# A helical minibinder against a DUF3240 domain-containing protein from Sphingobium

The target is a DUF3240 domain-containing protein from Sphingobium, and the binder is a 94-residue minibinder.

Target sequence: MSRLVLTIFCAASDGQTIAAALRDALDAPVHLRREDVLGRDFGDAGTGERVAGTLLRMAVEVEIMARQVAEAVETARRARRRLPFRWRTVAMLDGGRVE

Starting binder sequence: QHSEEQIDKLEWLFEVLFNKIYEQAQREGDQEALERADEKFDEIYEAAMGMSNEEFEEFLAEARREARKVYDGDAEEIAAAVLRLSRAIRRRRQ

Computed backbone of the complex, before any changes:
């Protein structure tokens, strides 16, 4: 089974809740990064709209097996309130822990 | 009925409007505030999804104006903007 990195890009308000749910469901550590995201809606008009086009999001990252992807995404869906999230997986070529 | 771009814009605007409300309610442990925010989200979102394409574009423009007013606002200012959008939705249903 290949290992994957699942990254969920959600609204900042959902980040801790999603991370905790994934940690519990997958019994795995979960990494969090706050991100500023430039969106499409505010980027094409007036100076105020360019500034207003930044969203505060969280990237929630966990290492999983391919067979766990559906469970992980559903766990995140149930844990969020209402705001959408995006997700992707990337294959790991290698990885490990150094003591 | 609505294009992917239109939906993306609405979702972006909802993120601007609701994220701080949710964060404040979570910080305060205020479950009732979380539930009230969910109800307003569902009301406005469901109404928007049910609009014609023309009505949807008009609503997007109005929601964008409200989001601009409160972009740097606190959760109370944003909540007031959400209530104004809720009232606008009810007017459009006539």
């Amino acid at each position: 089974m290949s290992r994957l990195v699942l990254t969920i890009f959600c609204a900042a308000s959902d980040g801790q809740t999603i991370a905790a749910a994934l940690r519990d469901a997958l019994d795995a550590p979960v990494h969090l990064r706050r991100e500023d995201v430039l969106g499409r809606d505010f980027g094409d008009a007036g100076t105020g709209e360019r500034v207003a086009g930044t969203l505060l999001r969280m990237a929630v990252e966990v290492e999983i097996m391919a067979r766990q992807v559906a469970e992980a995404v559903e766990t995140a869906r149930r844990a969020r309130r209402r705001l959408p999230f995006r997700w992707r997986t990337v294959a790991m070529l290698d990885g490990g822990r150094v003591e | 009925q609505h294009s992917e771009e239109q939906i993306d814009k609405l979702e972006w605007l909802f993120e601007v409007l609701f994220n701080k409300i949710y964060e404040q309610a979570q910080r305060e442990g205020d479950q009732e505030a979380l539930e009230r925010a969910d109800e307003k989200f569902d009301e406005i979102y469901e109404a928007a999804m049910g609009m014609s394409n023309e009505e949807f574009e008009e609503f997007l423009a109005e929601a964008r104006r409200e989001a601009r007013k409160v972009y740097d606002g606190d959760a109370e200012e944003i909540a007031a903007a959400v209530l104004r959008l809720s009232r606008a939705i009810r007017r459009r249903r006539q």

All structures and all effects of sequence changes reported here are computed, not measured, so whether any of these designs really binds is unknown.

## 1. K9E/Q31E/F41Y/E76K

Applied to the starting binder, K9E/Q31E/F41Y/E76K is predicted to be beneficial for binding the target, and the mutant is carried forward. K9, on helix 1, has only slight contact with the target's D41, whereas E9 lies against the target's R40. On helix 2, Y41 keeps F41's place against the target's R82 and L83, and E31 stays at the edge of R81. Position 76, on helix 4, is away from the target. The backbone of binder E5 gains an H-bond to R40, while binder R64 and R68 lose their salt bridges with the target's E49. Trading a positive for a negative charge beside R40 may help, but the four replacements are not separated.

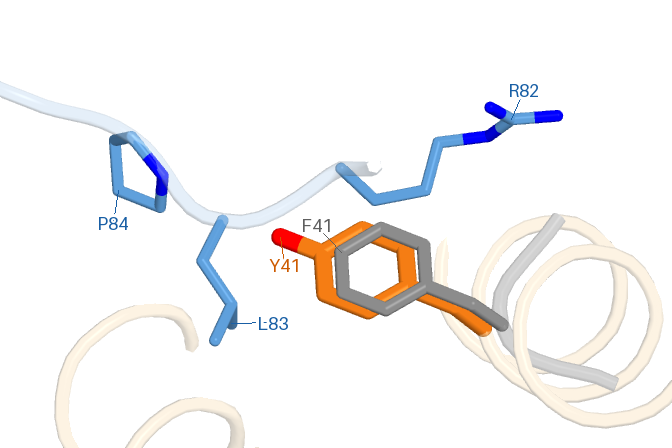
Close-up of F41Y, with the old side chain in gray, the new one in orange and the target's R82, L83 and P84 in blue. In every panel, a dashed line is a polar contact in that particular model; the text counts only contacts that most of the models share.

## 2. W12E/N19V/Q26L/D38S

When you put W12E/N19V/Q26L/D38S into the best design so far, predicted affinity for the target falls sharply, and the mutant is dropped. W12, on helix 1, sits against the target's G39, F42, G53, T54 and L55. N19 and Q26, further along that helix, both H-bond to the backbone of the target's S13, and D38, on helix 2, forms salt bridges with R81 and R82. The mutant has no reliable predicted placement, so its new contacts cannot be read. A likely factor is the charged E12 replacing a large aromatic among largely nonpolar neighbors, though any of the four could contribute.

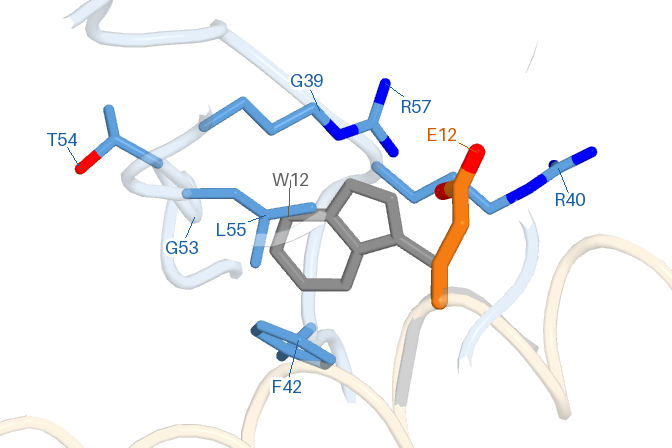
W12E laid onto the earlier design's pose, near the target's G39, R40, F42, G53, T54, L55 and R57.

## 3. N19Y/D38E

The predicted binding outcome for N19Y/D38E, with the best design so far as the point of comparison, is a large loss; the best design stands. N19 H-bonds to both the side chain and the backbone of the target's S13. D38 pairs with the target's R81 and R82, and E38 would keep that negative charge. The complex is again not confidently modelled. Tyrosine's much greater size at position 19 is a plausible cause, but the pair is not tested separately.

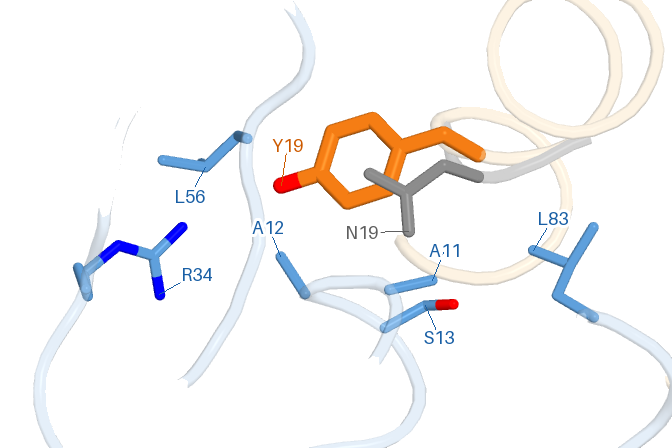
N19Y laid onto the earlier design's pose, near the target's A11, A12, S13, R34, L56 and L83.

## 4. N19S/L34T

The N19S/L34T mutant is predicted to lose much of its affinity for the target, and it is set aside. S19 is polar like N19 but shorter, so it may not reach the target's S13 as well. L34, on helix 2, rests against the target's R81, and T34 offers a smaller, more polar surface there. With no dependable pose for the mutant, the contacts cannot show which replacement matters more.

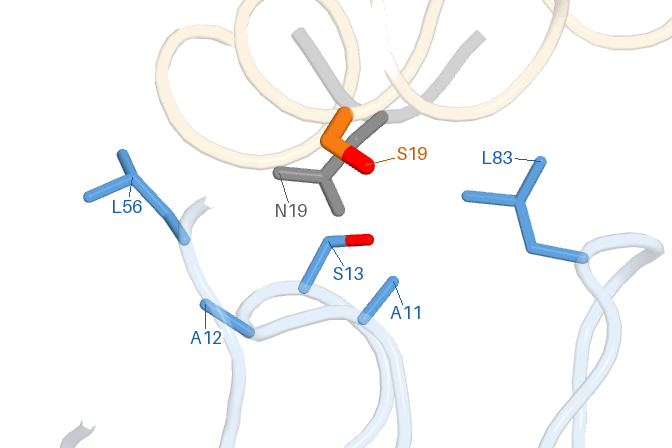
Close-up of N19S, near the target's A11, A12, S13, L56 and L83.

## 5. L13F/I78A

Applied to this binder, L13F/I78A is predicted to be beneficial for binding the target, and it becomes the best design so far. On helix 1, both L13 and F13 lie against the target's F42, but phenylalanine can add aromatic contact. Nearby, W12 gains contact with the target's V37, and Q26 now rests against S13. Position 78, on helix 4, has no steady target contact before or after. The interface changes therefore point towards F13, without excluding a contribution from A78.

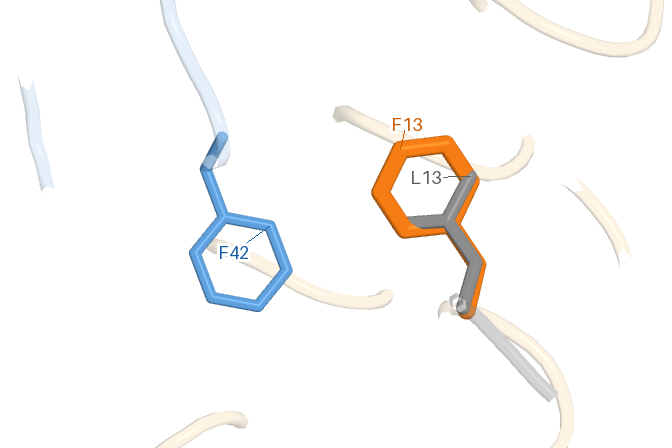
Close-up of L13F, near the target's F42.

## 6. E11G/F13G/D42E/R68H

When you put E11G/F13G/D42E/R68H into the best design so far, predicted affinity for the target drops by a large margin, and the mutant is rejected. On helix 1, G11 loses E11's contact with the target's P84, and G13 loses F13's contact with F42. W12 also gives up V37, G39 and T54. On helix 2, E42 retains D42's salt bridge with the target's R82; on helix 3, H68 gains contact with V51. E9 even gains a salt bridge with R40. The loss probably reflects the two glycines, which have no side chains to fill the space.

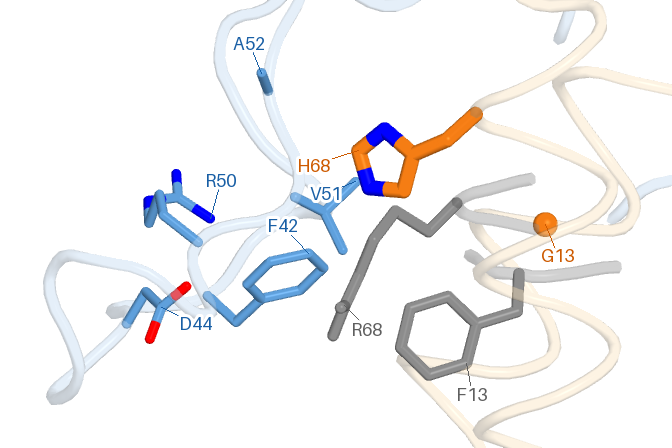
Close-up of R68H and F13G, near the target's F42, D44, R50, V51 and A52.

## 7. E23D/E35N

The predicted binding outcome for E23D/E35N, with the best design so far as the point of comparison, is a wash, so neither replacement is kept. On helix 1, the shorter D23 makes less contact with the target's S13 than E23 does. On helix 2, E35 has only marginal contact with the target's R81, while N35 H-bonds to it. Binder Y71 also gains contact with T54. These small gains and losses may offset one another.

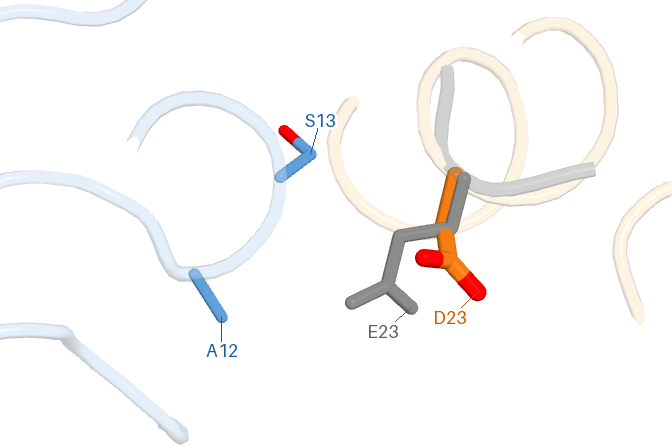
Close-up of E23D, near the target's A12 and S13.

## 8. Y22A/L34K

The Y22A/L34K mutant is predicted to lose a great deal of affinity for the target, and the best design is unchanged. Y22, on helix 1, covers the target's R81 and L83, and L34, on helix 2, also rests against R81. A22 removes the aromatic ring, while K34 brings positive charge towards an arginine. Either could hurt, but the mutant's pose is too uncertain to divide the blame.

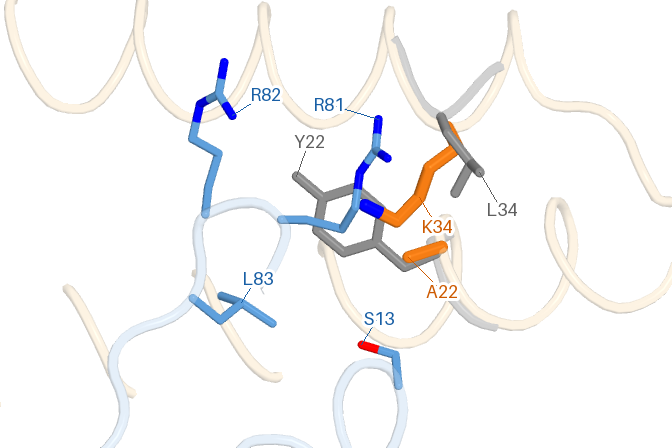
Y22A and L34K laid onto the earlier design's pose, near the target's S13, R81, R82 and L83.

## 9. K40L/A63L

Applied to this binder, K40L/A63L is predicted to be beneficial for binding the target, and both replacements are carried forward. Position 40, on helix 2, and position 63, on helix 3, have no steady target contact before or after. Elsewhere, N19 gains an H-bond to the backbone of the target's A12, while R64 loses contact with F42. These changes do not clearly explain the gain, and the two leucines are not tested apart.

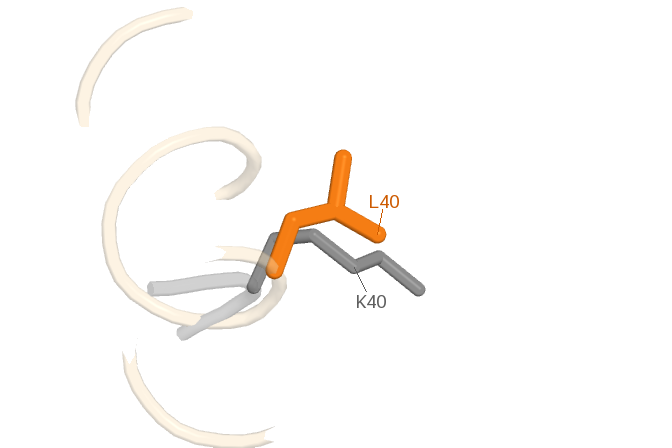
Close-up of K40L, with no target residue close enough to be drawn.

## 10. E5L/F13W/E35D/R64E

When you put E5L/F13W/E35D/R64E into the best design so far, predicted affinity for the target holds, and the mutant is not adopted. On helix 1, L5 gains contact with the target's R40 and F42, while W13 leaves F42 and V51 for A52. D35, on helix 2, forms a salt bridge with R81. On helix 3, E64 gives up R64's contact with V51, and Q26 no longer rests against S13. The mixture of gained and lost contacts fits a level result.

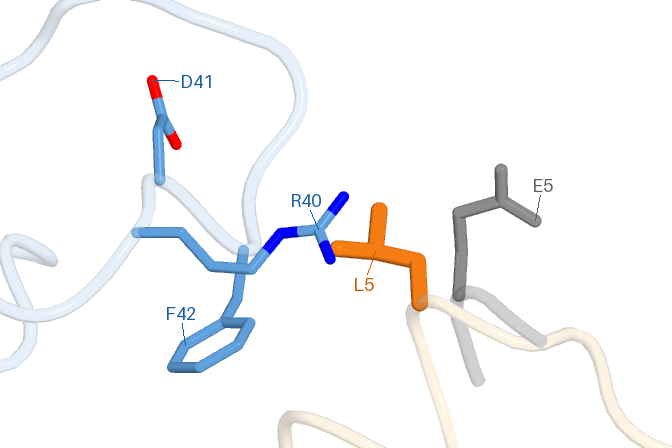
Close-up of E5L, near the target's R40, D41 and F42.

## 11. Q24E/V70A

The predicted binding outcome for Q24E/V70A, with the best design so far as the point of comparison, is a wash, and the best design is retained. Position 24, on helix 1, and position 70, on helix 3, lack steady target contact with either residue. E9, W12 and F13 all move onto the target's R40, while E9 and W12 leave F42 and W12 also leaves T54. The contacts shift without a clear net advantage.

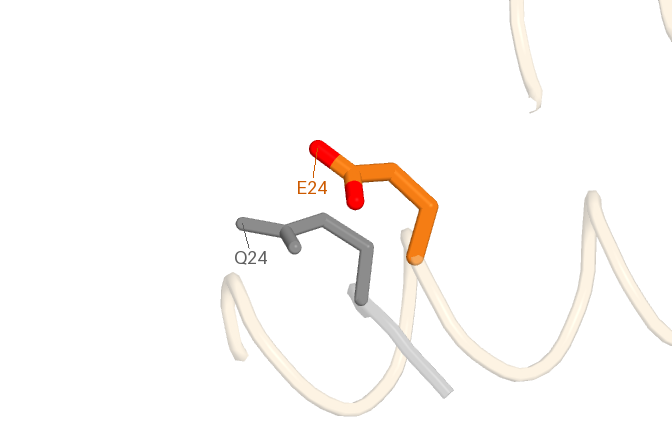
Close-up of Q24E, with no target residue close enough to be drawn.

## 12. V70A/S86A

The V70A/S86A mutant is predicted to keep the affinity of the best design so far, and it is not carried forward. Here V70A is paired with a replacement on helix 4, and neither position touches the target steadily. E9, W12 and F13 again gain R40, at the cost of the same contacts with F42 and T54. Small side-chain changes away from the interface plausibly matter little.

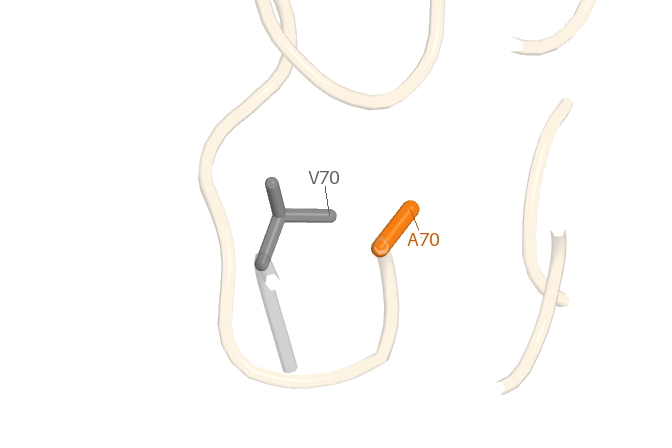
Close-up of V70A, with no target residue close enough to be drawn.

## 13. I44L/V70A

Applied to this binder, I44L/V70A is predicted to be neutral for binding the target, so the best design remains in place. I44, on helix 2, and V70 are both away from the target. L44 is a similar nonpolar residue of the same size, which suits a level result. E9 loses contact with the target's F42, and W12 with T54, yet the prediction does not move.

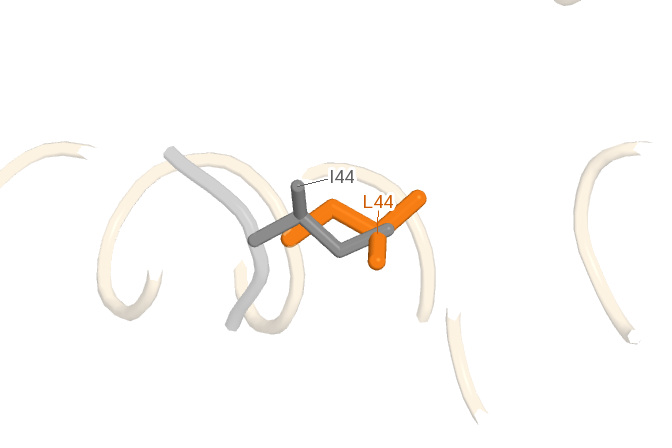
Close-up of I44L, with no target residue close enough to be drawn.

## 14. E11Y/Y22K/Q26D/Y71Q

When you put E11Y/Y22K/Q26D/Y71Q into the best design so far, predicted affinity for the target falls steeply, and the mutant is discarded. On helix 1, E11 meets the target's P84, Y22 covers R81 and L83, and Q26 H-bonds to the backbone of S13. Y71, in a loop, only grazes A52 and T54. K22 would put positive charge beside R81, a likely problem, but no trustworthy pose shows how the four replacements share the loss.

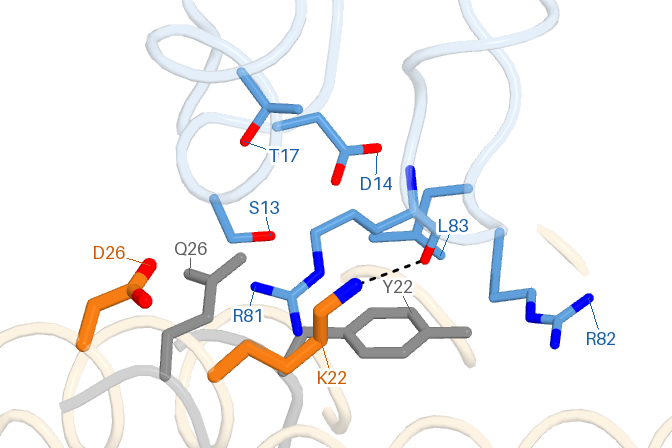
Close-up of Y22K and Q26D, near the target's S13, D14, T17, R81, R82 and L83.

## 15. E11G/V16Y/L34K/E35P

The predicted binding outcome for E11G/V16Y/L34K/E35P, with the best design so far as the point of comparison, is a heavy loss, and nothing is carried forward. On helix 1, E11 contacts the target's P84 and V16 contacts L55. On helix 2, L34 lies against R81, with E35 at its edge. Proline within a helix tends to disrupt it, so P35 may contribute alongside the other three replacements. The mutant's own contacts cannot be trusted.

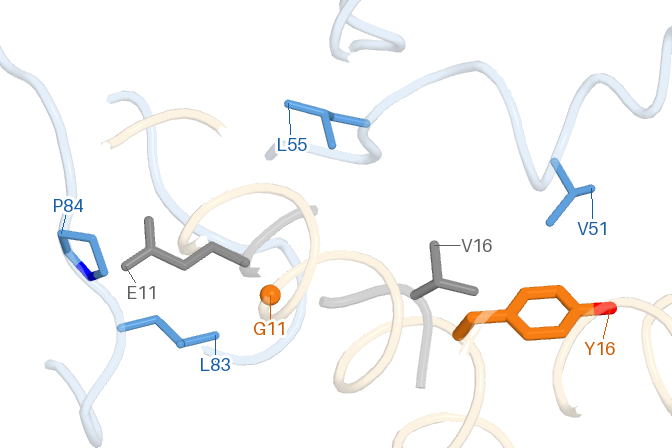
Close-up of V16Y and E11G, near the target's V51, L55, L83 and P84.

## 16. F13Y/Y41S

The F13Y/Y41S mutant is predicted to lose affinity for the target, and the best design stays. On helix 1, Y13 keeps contact with the target's V51 but loses F42. On helix 2, S41 still meets R82 but no longer reaches L83, and E15 loses L83 as well. Serine's small side chain probably covers less of this surface than tyrosine, though Y13 may share responsibility.

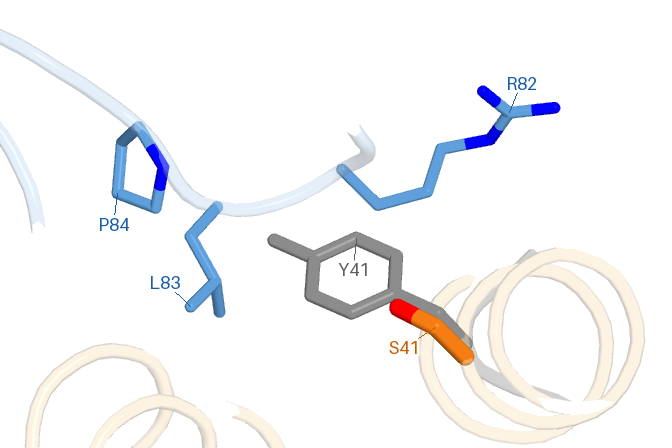
Close-up of Y41S, near the target's R82, L83 and P84.

## 17. E9R/Y41V

Applied to this binder, E9R/Y41V is predicted to be detrimental to binding the target, and it is not kept. R9 holds E9's contact with the target's F42 despite reversing the charge. V41 stays against R82 but loses L83; E15 also loses L83, and D42 loses its contact along R82. Valine, though nonpolar, is smaller than tyrosine and has no ring, which may explain part of the loss.

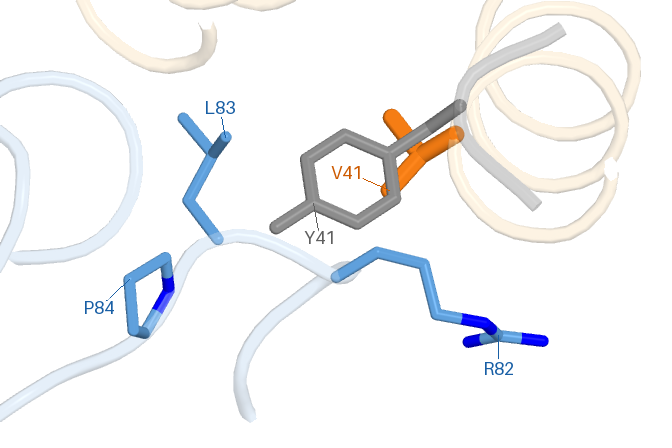
Close-up of Y41V, near the target's R82, L83 and P84.

## 18. E9Q/E15A/Y22H/Q26W

When you put E9Q/E15A/Y22H/Q26W into the best design so far, predicted affinity for the target falls by a wide margin, and the mutant is refused. All four positions are on helix 1. E15 touches the target's A11, L55 and L83 and forms a salt bridge with R57, which A15 cannot form. Y22 covers R81 and L83, Q26 H-bonds to the backbone of S13, and E9 meets F42. Losing the charge at position 15 is a probable cause, but the uncertain pose leaves the other three in play.

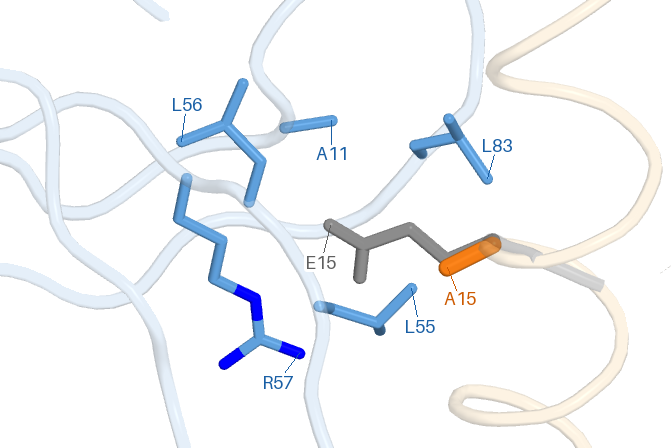
E15A laid onto the earlier design's pose, near the target's A11, L55, L56, R57 and L83.

## The final design

The best design overall is the K40L/A63L mutant, which also carries K9E/Q31E/F41Y/E76K and L13F/I78A. It is predicted to bind far better than the starting design.

Final binder sequence: QHSEEQIDELEWFFEVLFNKIYEQAQREGDEEALERADELYDEIYEAAMGMSNEEFEEFLAELRREARKVYDGDAKEAAAAVLRLSRAIRRRRQ

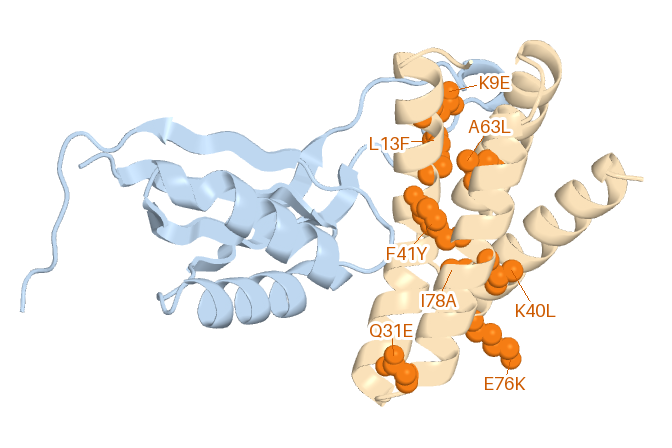
The whole final complex, with the target in pale blue, the binder in pale orange and the side chains that differ from the start as orange spheres.

## What this target wants from a binder

The predictions favor a first helix that does most of the work. W12 supplies a large aromatic for the target's V37, F42 and L55, and F13 adds another beside F42 and V51. Tryptophan at 13 holds within a larger set, while glycine and tyrosine appear only in losing sets. E15 combines nonpolar contact with a salt bridge to R57. N19 and Q26 provide polar side chains for S13, and every replacement tried at either position belongs to a mutant with a large predicted loss.

The target's R81, R82 and L83 favor a mixed surface: Y22 and Y41 for aromatic cover, L34 for nonpolar contact, and D38 and D42 for negative charge. Serine and valine at 41 both accompany losses, as do alanine, lysine and histidine at 22.

What to avoid, on these predictions, is charge in place of W12, glycine at 11 and 13, and lysine at 22 or 34 near R81. Most of these replacements were made in groups, so their individual effects remain uncertain. Positions away from the target, such as 70, tolerate small changes, although the gain with K40L/A63L shows that such positions can still matter.